# Designing a minibinder against enterobactin synthase component D

The target was enterobactin synthase component D from a Deltaproteobacteria bacterium, or possibly one domain of it.

Target sequence: MAGLGLKKEIKGVGIDLESFSRSVDFKIRRHVCVDSELEWLESLPTKQANRALRIIFSAKESIFKCIYPGTKTYLTFKDAAVSVNETEKNFKFIIFKSFPGIIQQGFPHGGRYSEMDKMLLTSVYI

Starting minibinder, 65 residues: FEDEMFELVEDFFKRFNKPISFAFYFDENGEFVVEVFGDLTPEERKAAEEIAERLREIFKKYFLN

The site centred on a target strand carrying Val13, Ile15 and Leu17, flanked by a helix bearing Lys65 and Pro69 and by the stretch from Arg112 to Tyr125. The binder paired its first strand with the central target strand and laid its first helix alongside.

All structures and outcomes here were computed predictions, and real binding may differ. Each trial made replacements in the template, the best binder design up to that point.

## Trial 1

Replacing phenylalanine 24 to isoleucine, phenylalanine 26 to arginine and threonine 41 to asparagine gave a better predicted binder, which became the template. Ile24 kept the backbone hydrogen bond and packing with target Val13 but no longer reached Ile15. Binder positions 26 and 41 made little or no contact either way, while Asp3 gained a salt bridge to target Arg112. No single replacement could be credited.

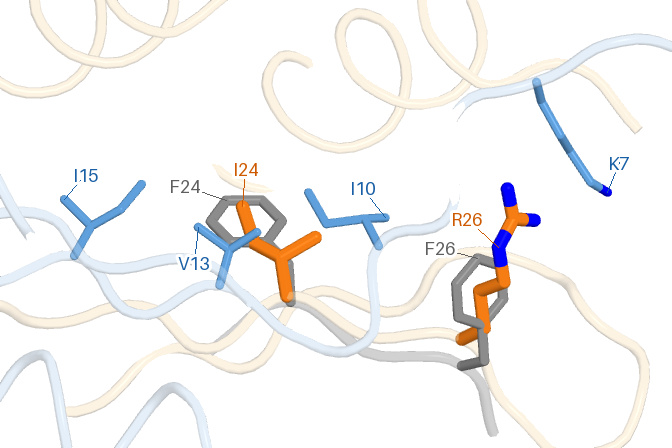
Phenylalanine 24 to isoleucine and phenylalanine 26 to arginine, old side chains gray and new orange, with target Ile10, Val13 and Ile15 in blue. In every panel, a dashed line is a polar contact in that particular model; only those that persist from model to model count as bonds in the text.

## Trial 2

Alanine 23 to methionine left predicted binding about the same, and the template stood. The longer side chain added target Tyr68 and Pro69 to alanine's contact with Lys65, without evident benefit.

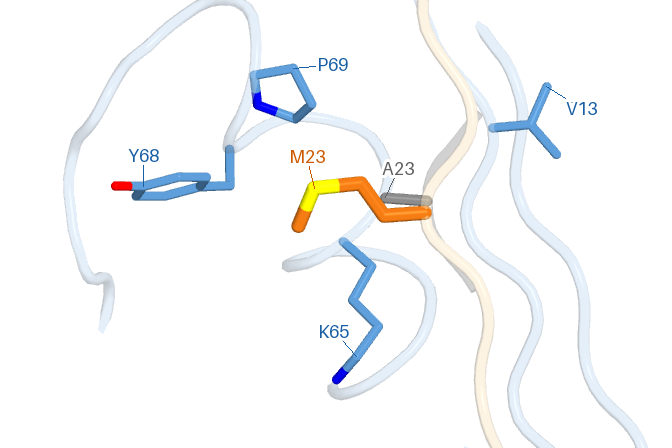
Alanine 23 to methionine, with target Lys65, Tyr68 and Pro69.

## Trial 3

With phenylalanine 13 to serine and phenylalanine 32 to isoleucine, the design was predicted to bind more weakly. Phe13 had covered target Leu17, Ser19, Lys118 and Met119, whereas serine reached only Leu17 and Met119. Binder position 32 also lost target Ile10, so either missing ring may have mattered.

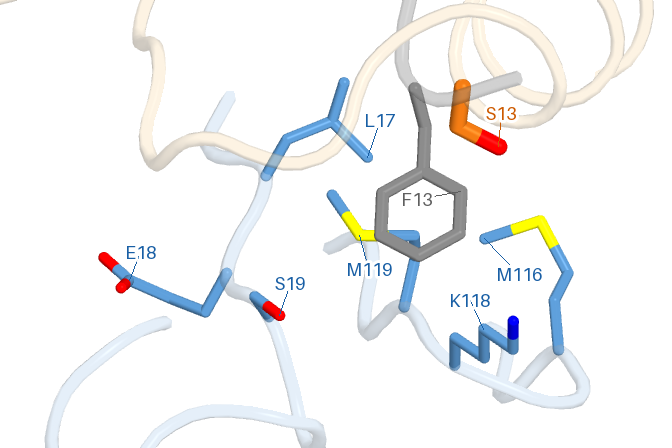
Phenylalanine 13 to serine, with target Leu17, Ser19, Lys118 and Met119.

## Trial 4

Aspartate 3 to glutamine made little difference to predicted binding and was not kept. The neutral amide gave up the salt bridge to target Arg112, but binder Glu2 formed one instead, perhaps compensating.

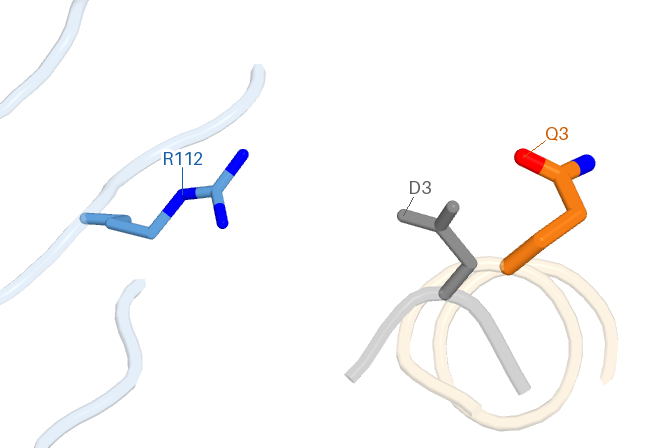
Aspartate 3 to glutamine, with target Arg112.

## Trial 5

Phenylalanine 22 to leucine, tyrosine 25 to alanine and leucine 64 to phenylalanine produced a much poorer predicted binder. Leu22 lost the backbone hydrogen bond and packing with target Ile15, and binder Asn17 lost its bonds to target Ser19 and Ser21. Ala25 still met target Pro69 and binder position 64 stayed marginal, suggesting that loosened strand pairing was responsible.

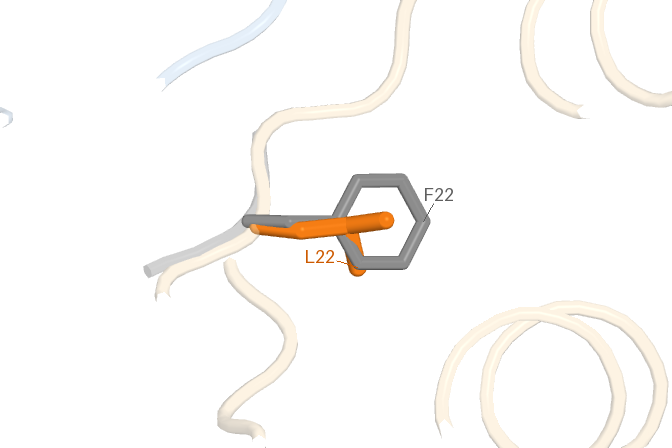
Phenylalanine 22 to leucine, with the old binder overlaid on the new pose.

## Trial 6

After glutamate 2 to glutamine and alanine 23 to glutamate, the design was predicted to bind far more weakly. Gln2 kept its packing and added a hydrogen bond to target Ser123; Glu23 still lay against target Lys65 and added Pro69. These contacts did not explain the drop, though burying a charge at position 23 may have been costly.

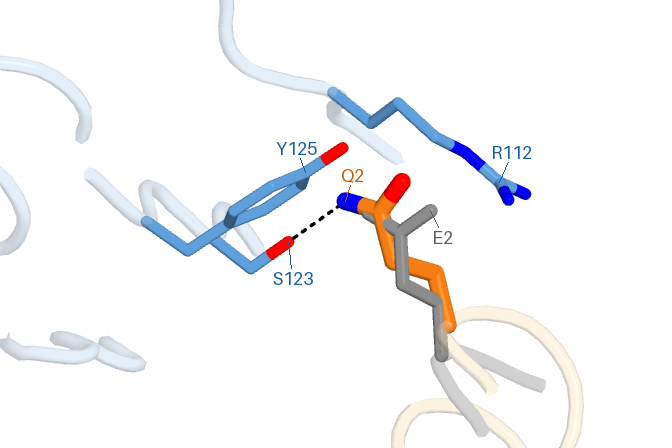
Glutamate 2 to glutamine, with target Arg112, Ser123 and Tyr125.

## Trial 7

Isoleucine 20 to leucine with isoleucine 24 to alanine was predicted to bind about as well as the template, which was retained. The positions kept their backbone bonds and packing with target Leu17 and Val13 respectively, so the pairing apparently tolerated these aliphatic side chains.

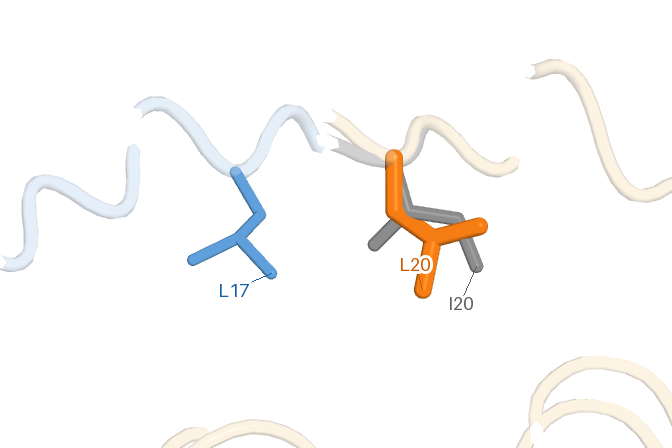
Isoleucine 20 to leucine, with target Leu17.

## Trial 8

Lysine 18 to tyrosine and phenylalanine 22 to isoleucine made a poorer predicted binder. Position 18 remained peripheral. Ile22 preserved the bond and packing with target Ile15, but binder Leu55 lost contact with that residue, hinting that the ring had supported the surrounding hydrophobic cluster.

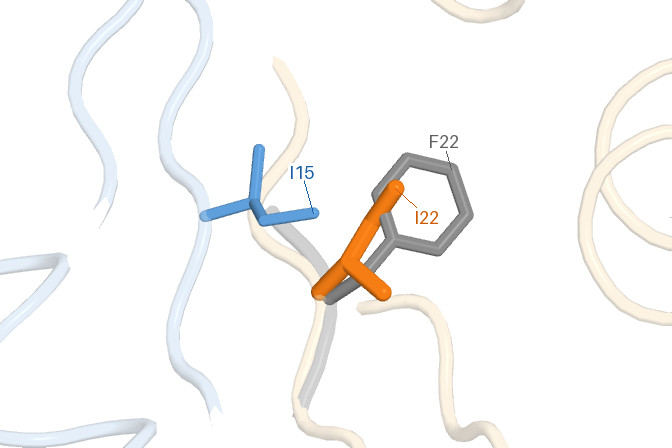
Phenylalanine 22 to isoleucine, with target Ile15.

## Trial 9

The combination of methionine 5 to phenylalanine, isoleucine 20 to tyrosine and phenylalanine 59 to leucine was predicted to bind much more weakly. Tyr20 still paired with target Leu17. However, Phe5 lacked methionine's contact with target Val13, and Leu59 only grazed it, whereas Phe59 had rested on both it and target Ile10. Thinner coverage of that nonpolar patch was one plausible cause.

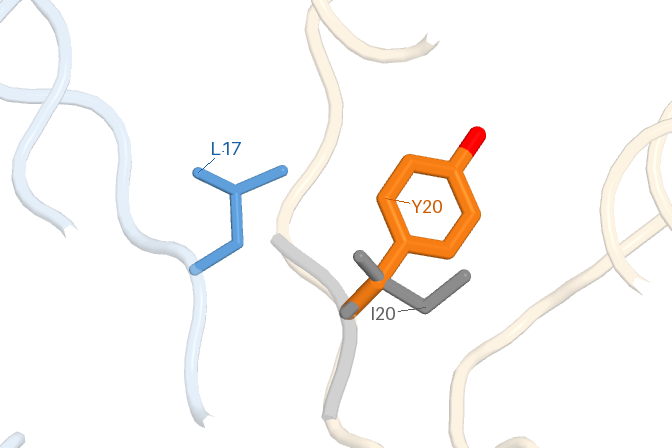
Isoleucine 20 to tyrosine, with target Leu17.

## Trial 10

With valine 9 to methionine and isoleucine 20 to valine, the design was predicted to bind more tightly and became the template. Met9 kept target Leu121 and traded Leu17 for Ile15, while Val20 held its pairing with target Leu17. A longer, flexible helix side chain and a smaller strand side chain may together have fitted this hydrophobic surface better.

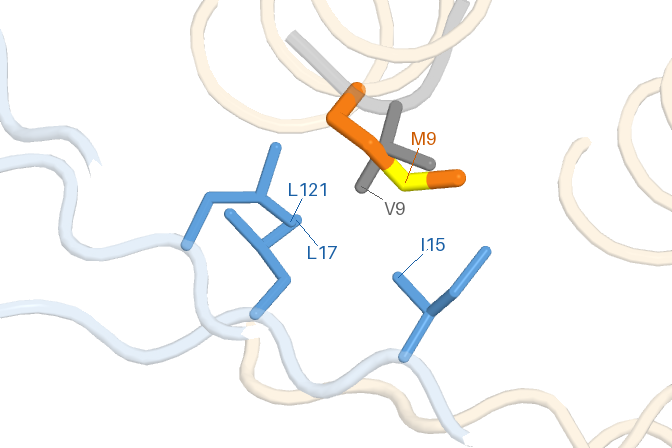
Valine 9 to methionine, with target Ile15, Leu17 and Leu121.

## Trial 11

Phenylalanine 13 to valine and glutamate 35 to methionine yielded a poorer predicted binder. Val13 picked up target Met116 but, like serine earlier, missed Ser19 and Lys118. Binder position 35, previously without a steady contact, merely brushed target Pro69, making the lost ring the likelier cause.

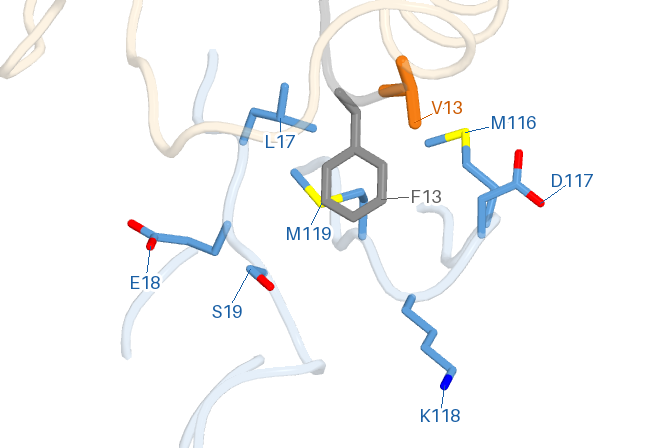
Phenylalanine 13 to valine, with target Leu17, Ser19, Met116, Lys118 and Met119.

## Trial 12

Following proline 19 to tyrosine and phenylalanine 37 to methionine, the design was predicted to bind far more weakly. The binder shifted: Tyr19 exchanged proline's contact with target Arg22 for Ser19, Ser21 and Met119, and binder position 37 left target Lys65. Losing either the proline's rigidity or the phenyl ring's packing could have unsettled it.

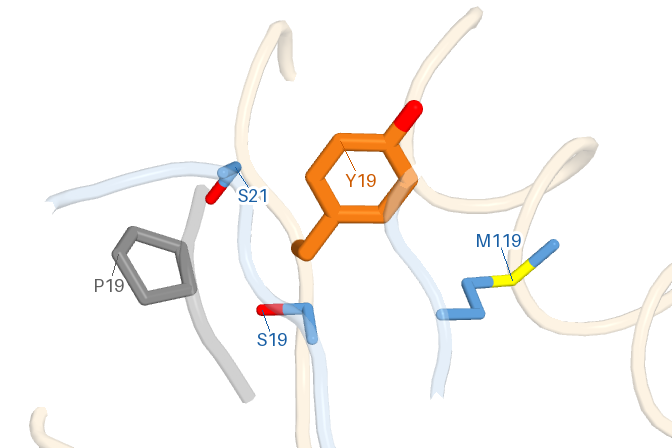
Proline 19 to tyrosine, with target Ser19, Ser21 and Met119 and the old binder overlaid on the new pose.

## Trial 13

Asparagine 17 to tyrosine, phenylalanine 22 to tyrosine and isoleucine 24 to valine gave a poorer predicted binder. Both strand positions kept their contacts. Tyr17, however, lost asparagine's hydrogen bonds to target Ser19, Ser21 and Arg22, suggesting that a compact amide better suited this polar loop.

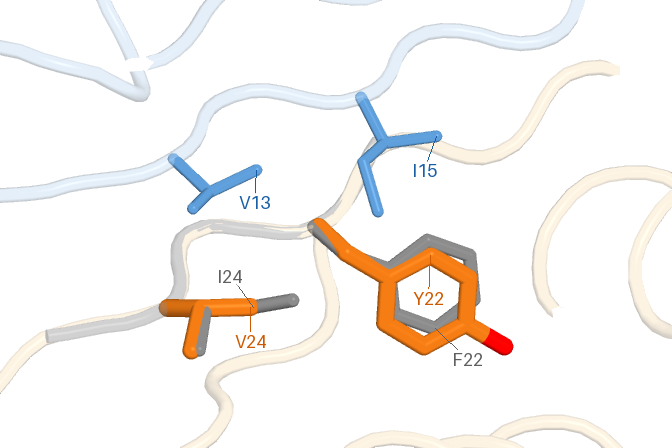
Phenylalanine 22 to tyrosine and isoleucine 24 to valine, with target Val13 and Ile15.

## Trial 14

Phenylalanine 13 to tyrosine, leucine 55 to glutamine and phenylalanine 59 to methionine left predicted binding essentially unchanged and were not adopted. Tyr13 retained the ring's packing and added hydrogen bonds to target Ser19 and the Lys118 backbone. Binder Gln55 largely withdrew from target Ile15, and binder Met59 swapped target Tyr125 for Ile10. Gains and losses may have cancelled.

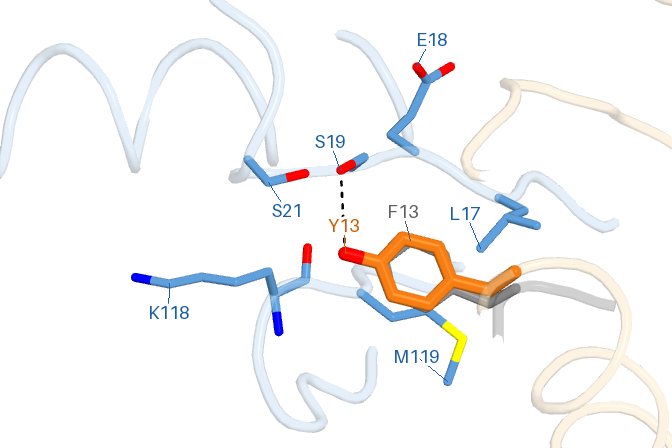
Phenylalanine 13 to tyrosine, with target Leu17, Ser19, Lys118 and Met119.

## Trial 15

Lysine 18 to aspartate, arginine 26 to leucine and phenylalanine 37 to leucine made a much poorer predicted binder. It could not be placed reliably on the target, leaving no new contacts to interpret. Of the old residues, only Phe37 had made substantial contact, with target Lys65.

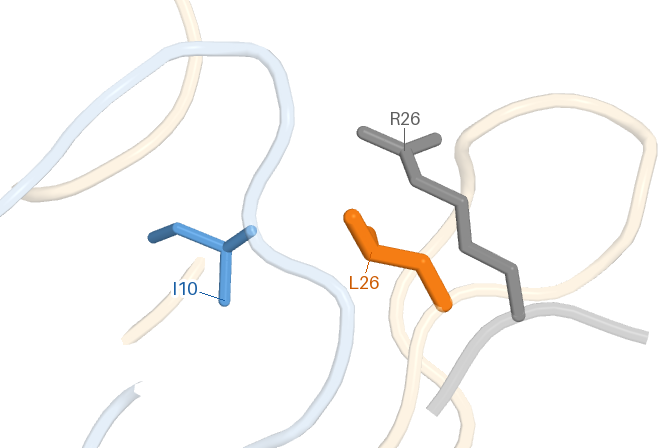
Arginine 26 to leucine, with target Ile10.

## Trial 16

A design carrying alanine 23 to tryptophan and arginine 26 to isoleucine was predicted to bind much more weakly. Trp23 reached target Asp16 and Glu61 as well as Lys65, and binder Ile26 met target Val13. But the binder moved, separating its Met9 from target Ile15 and Leu121. The indole may have been too bulky where flexible methionine had fitted.

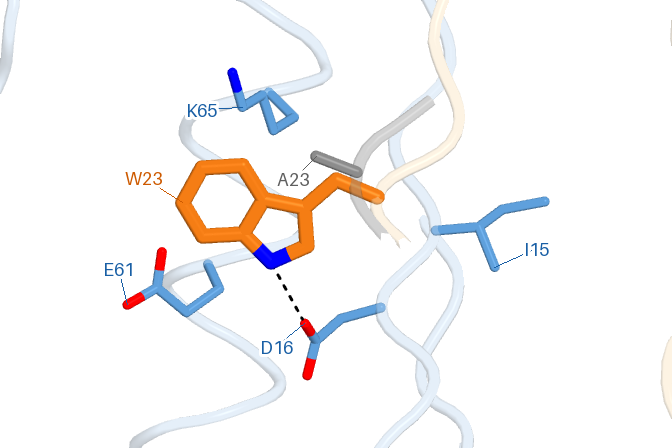
Alanine 23 to tryptophan, with target Asp16, Glu61 and Lys65 and the old binder overlaid on the new pose.

## Trial 17

Phenylalanine 1 to methionine gave a better predicted binder and was kept. Both side chains lay against target Tyr125, and binder Ser21 went from hydrogen bonding with target Asp16 to packing against it. The contacts did not explain the gain.

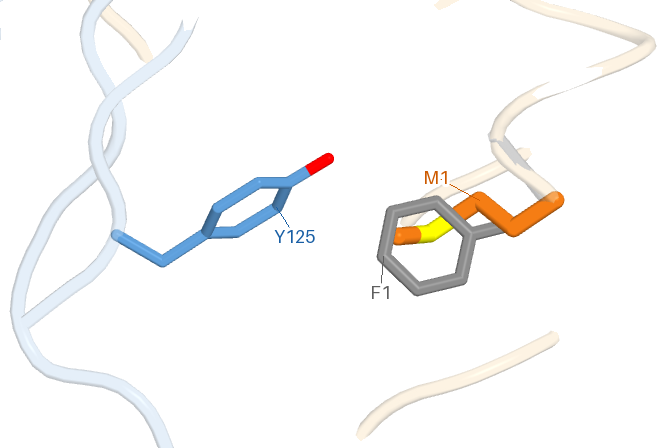
Phenylalanine 1 to methionine, with target Tyr125.

## The final design

Trial 17 gave the best design, predicted to bind far more tightly than the start. It carried Met1, Met9, Val20, Ile24, Arg26 and Asn41.

Final sequence: MEDEMFELMEDFFKRFNKPVSFAIYRDENGEFVVEVFGDLNPEERKAAEEIAERLREIFKKYFLN

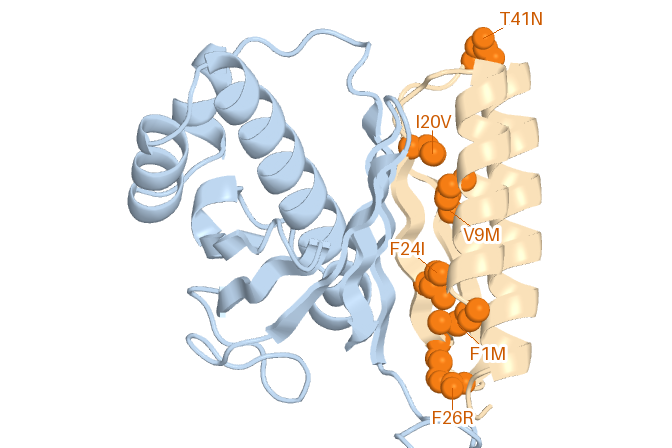
The final complex, target pale blue and binder pale orange, with side chains that differ from the start as orange spheres.

## What this target wanted from a binder

The predictions favored backbone pairing of binder positions 20, 22 and 24 with target Leu17, Ile15 and Val13, using aliphatic side chains at 20 and 24 and phenylalanine at 22. Binder Met5, Met9, Leu55 and Phe59 covered the same hydrophobic strand, and methionine was preferred to phenylalanine at position 1. Also favored in the binder were an aromatic ring at 13, a hydrogen-bonding asparagine at 17, and an acid at 2 or 3 facing target Arg112.

The predictions argued against small side chains at binder position 13, glutamate or tryptophan at 23, and removing Pro19 or Phe37. Most of these preferences were inferred from combined replacements, so they remained tentative.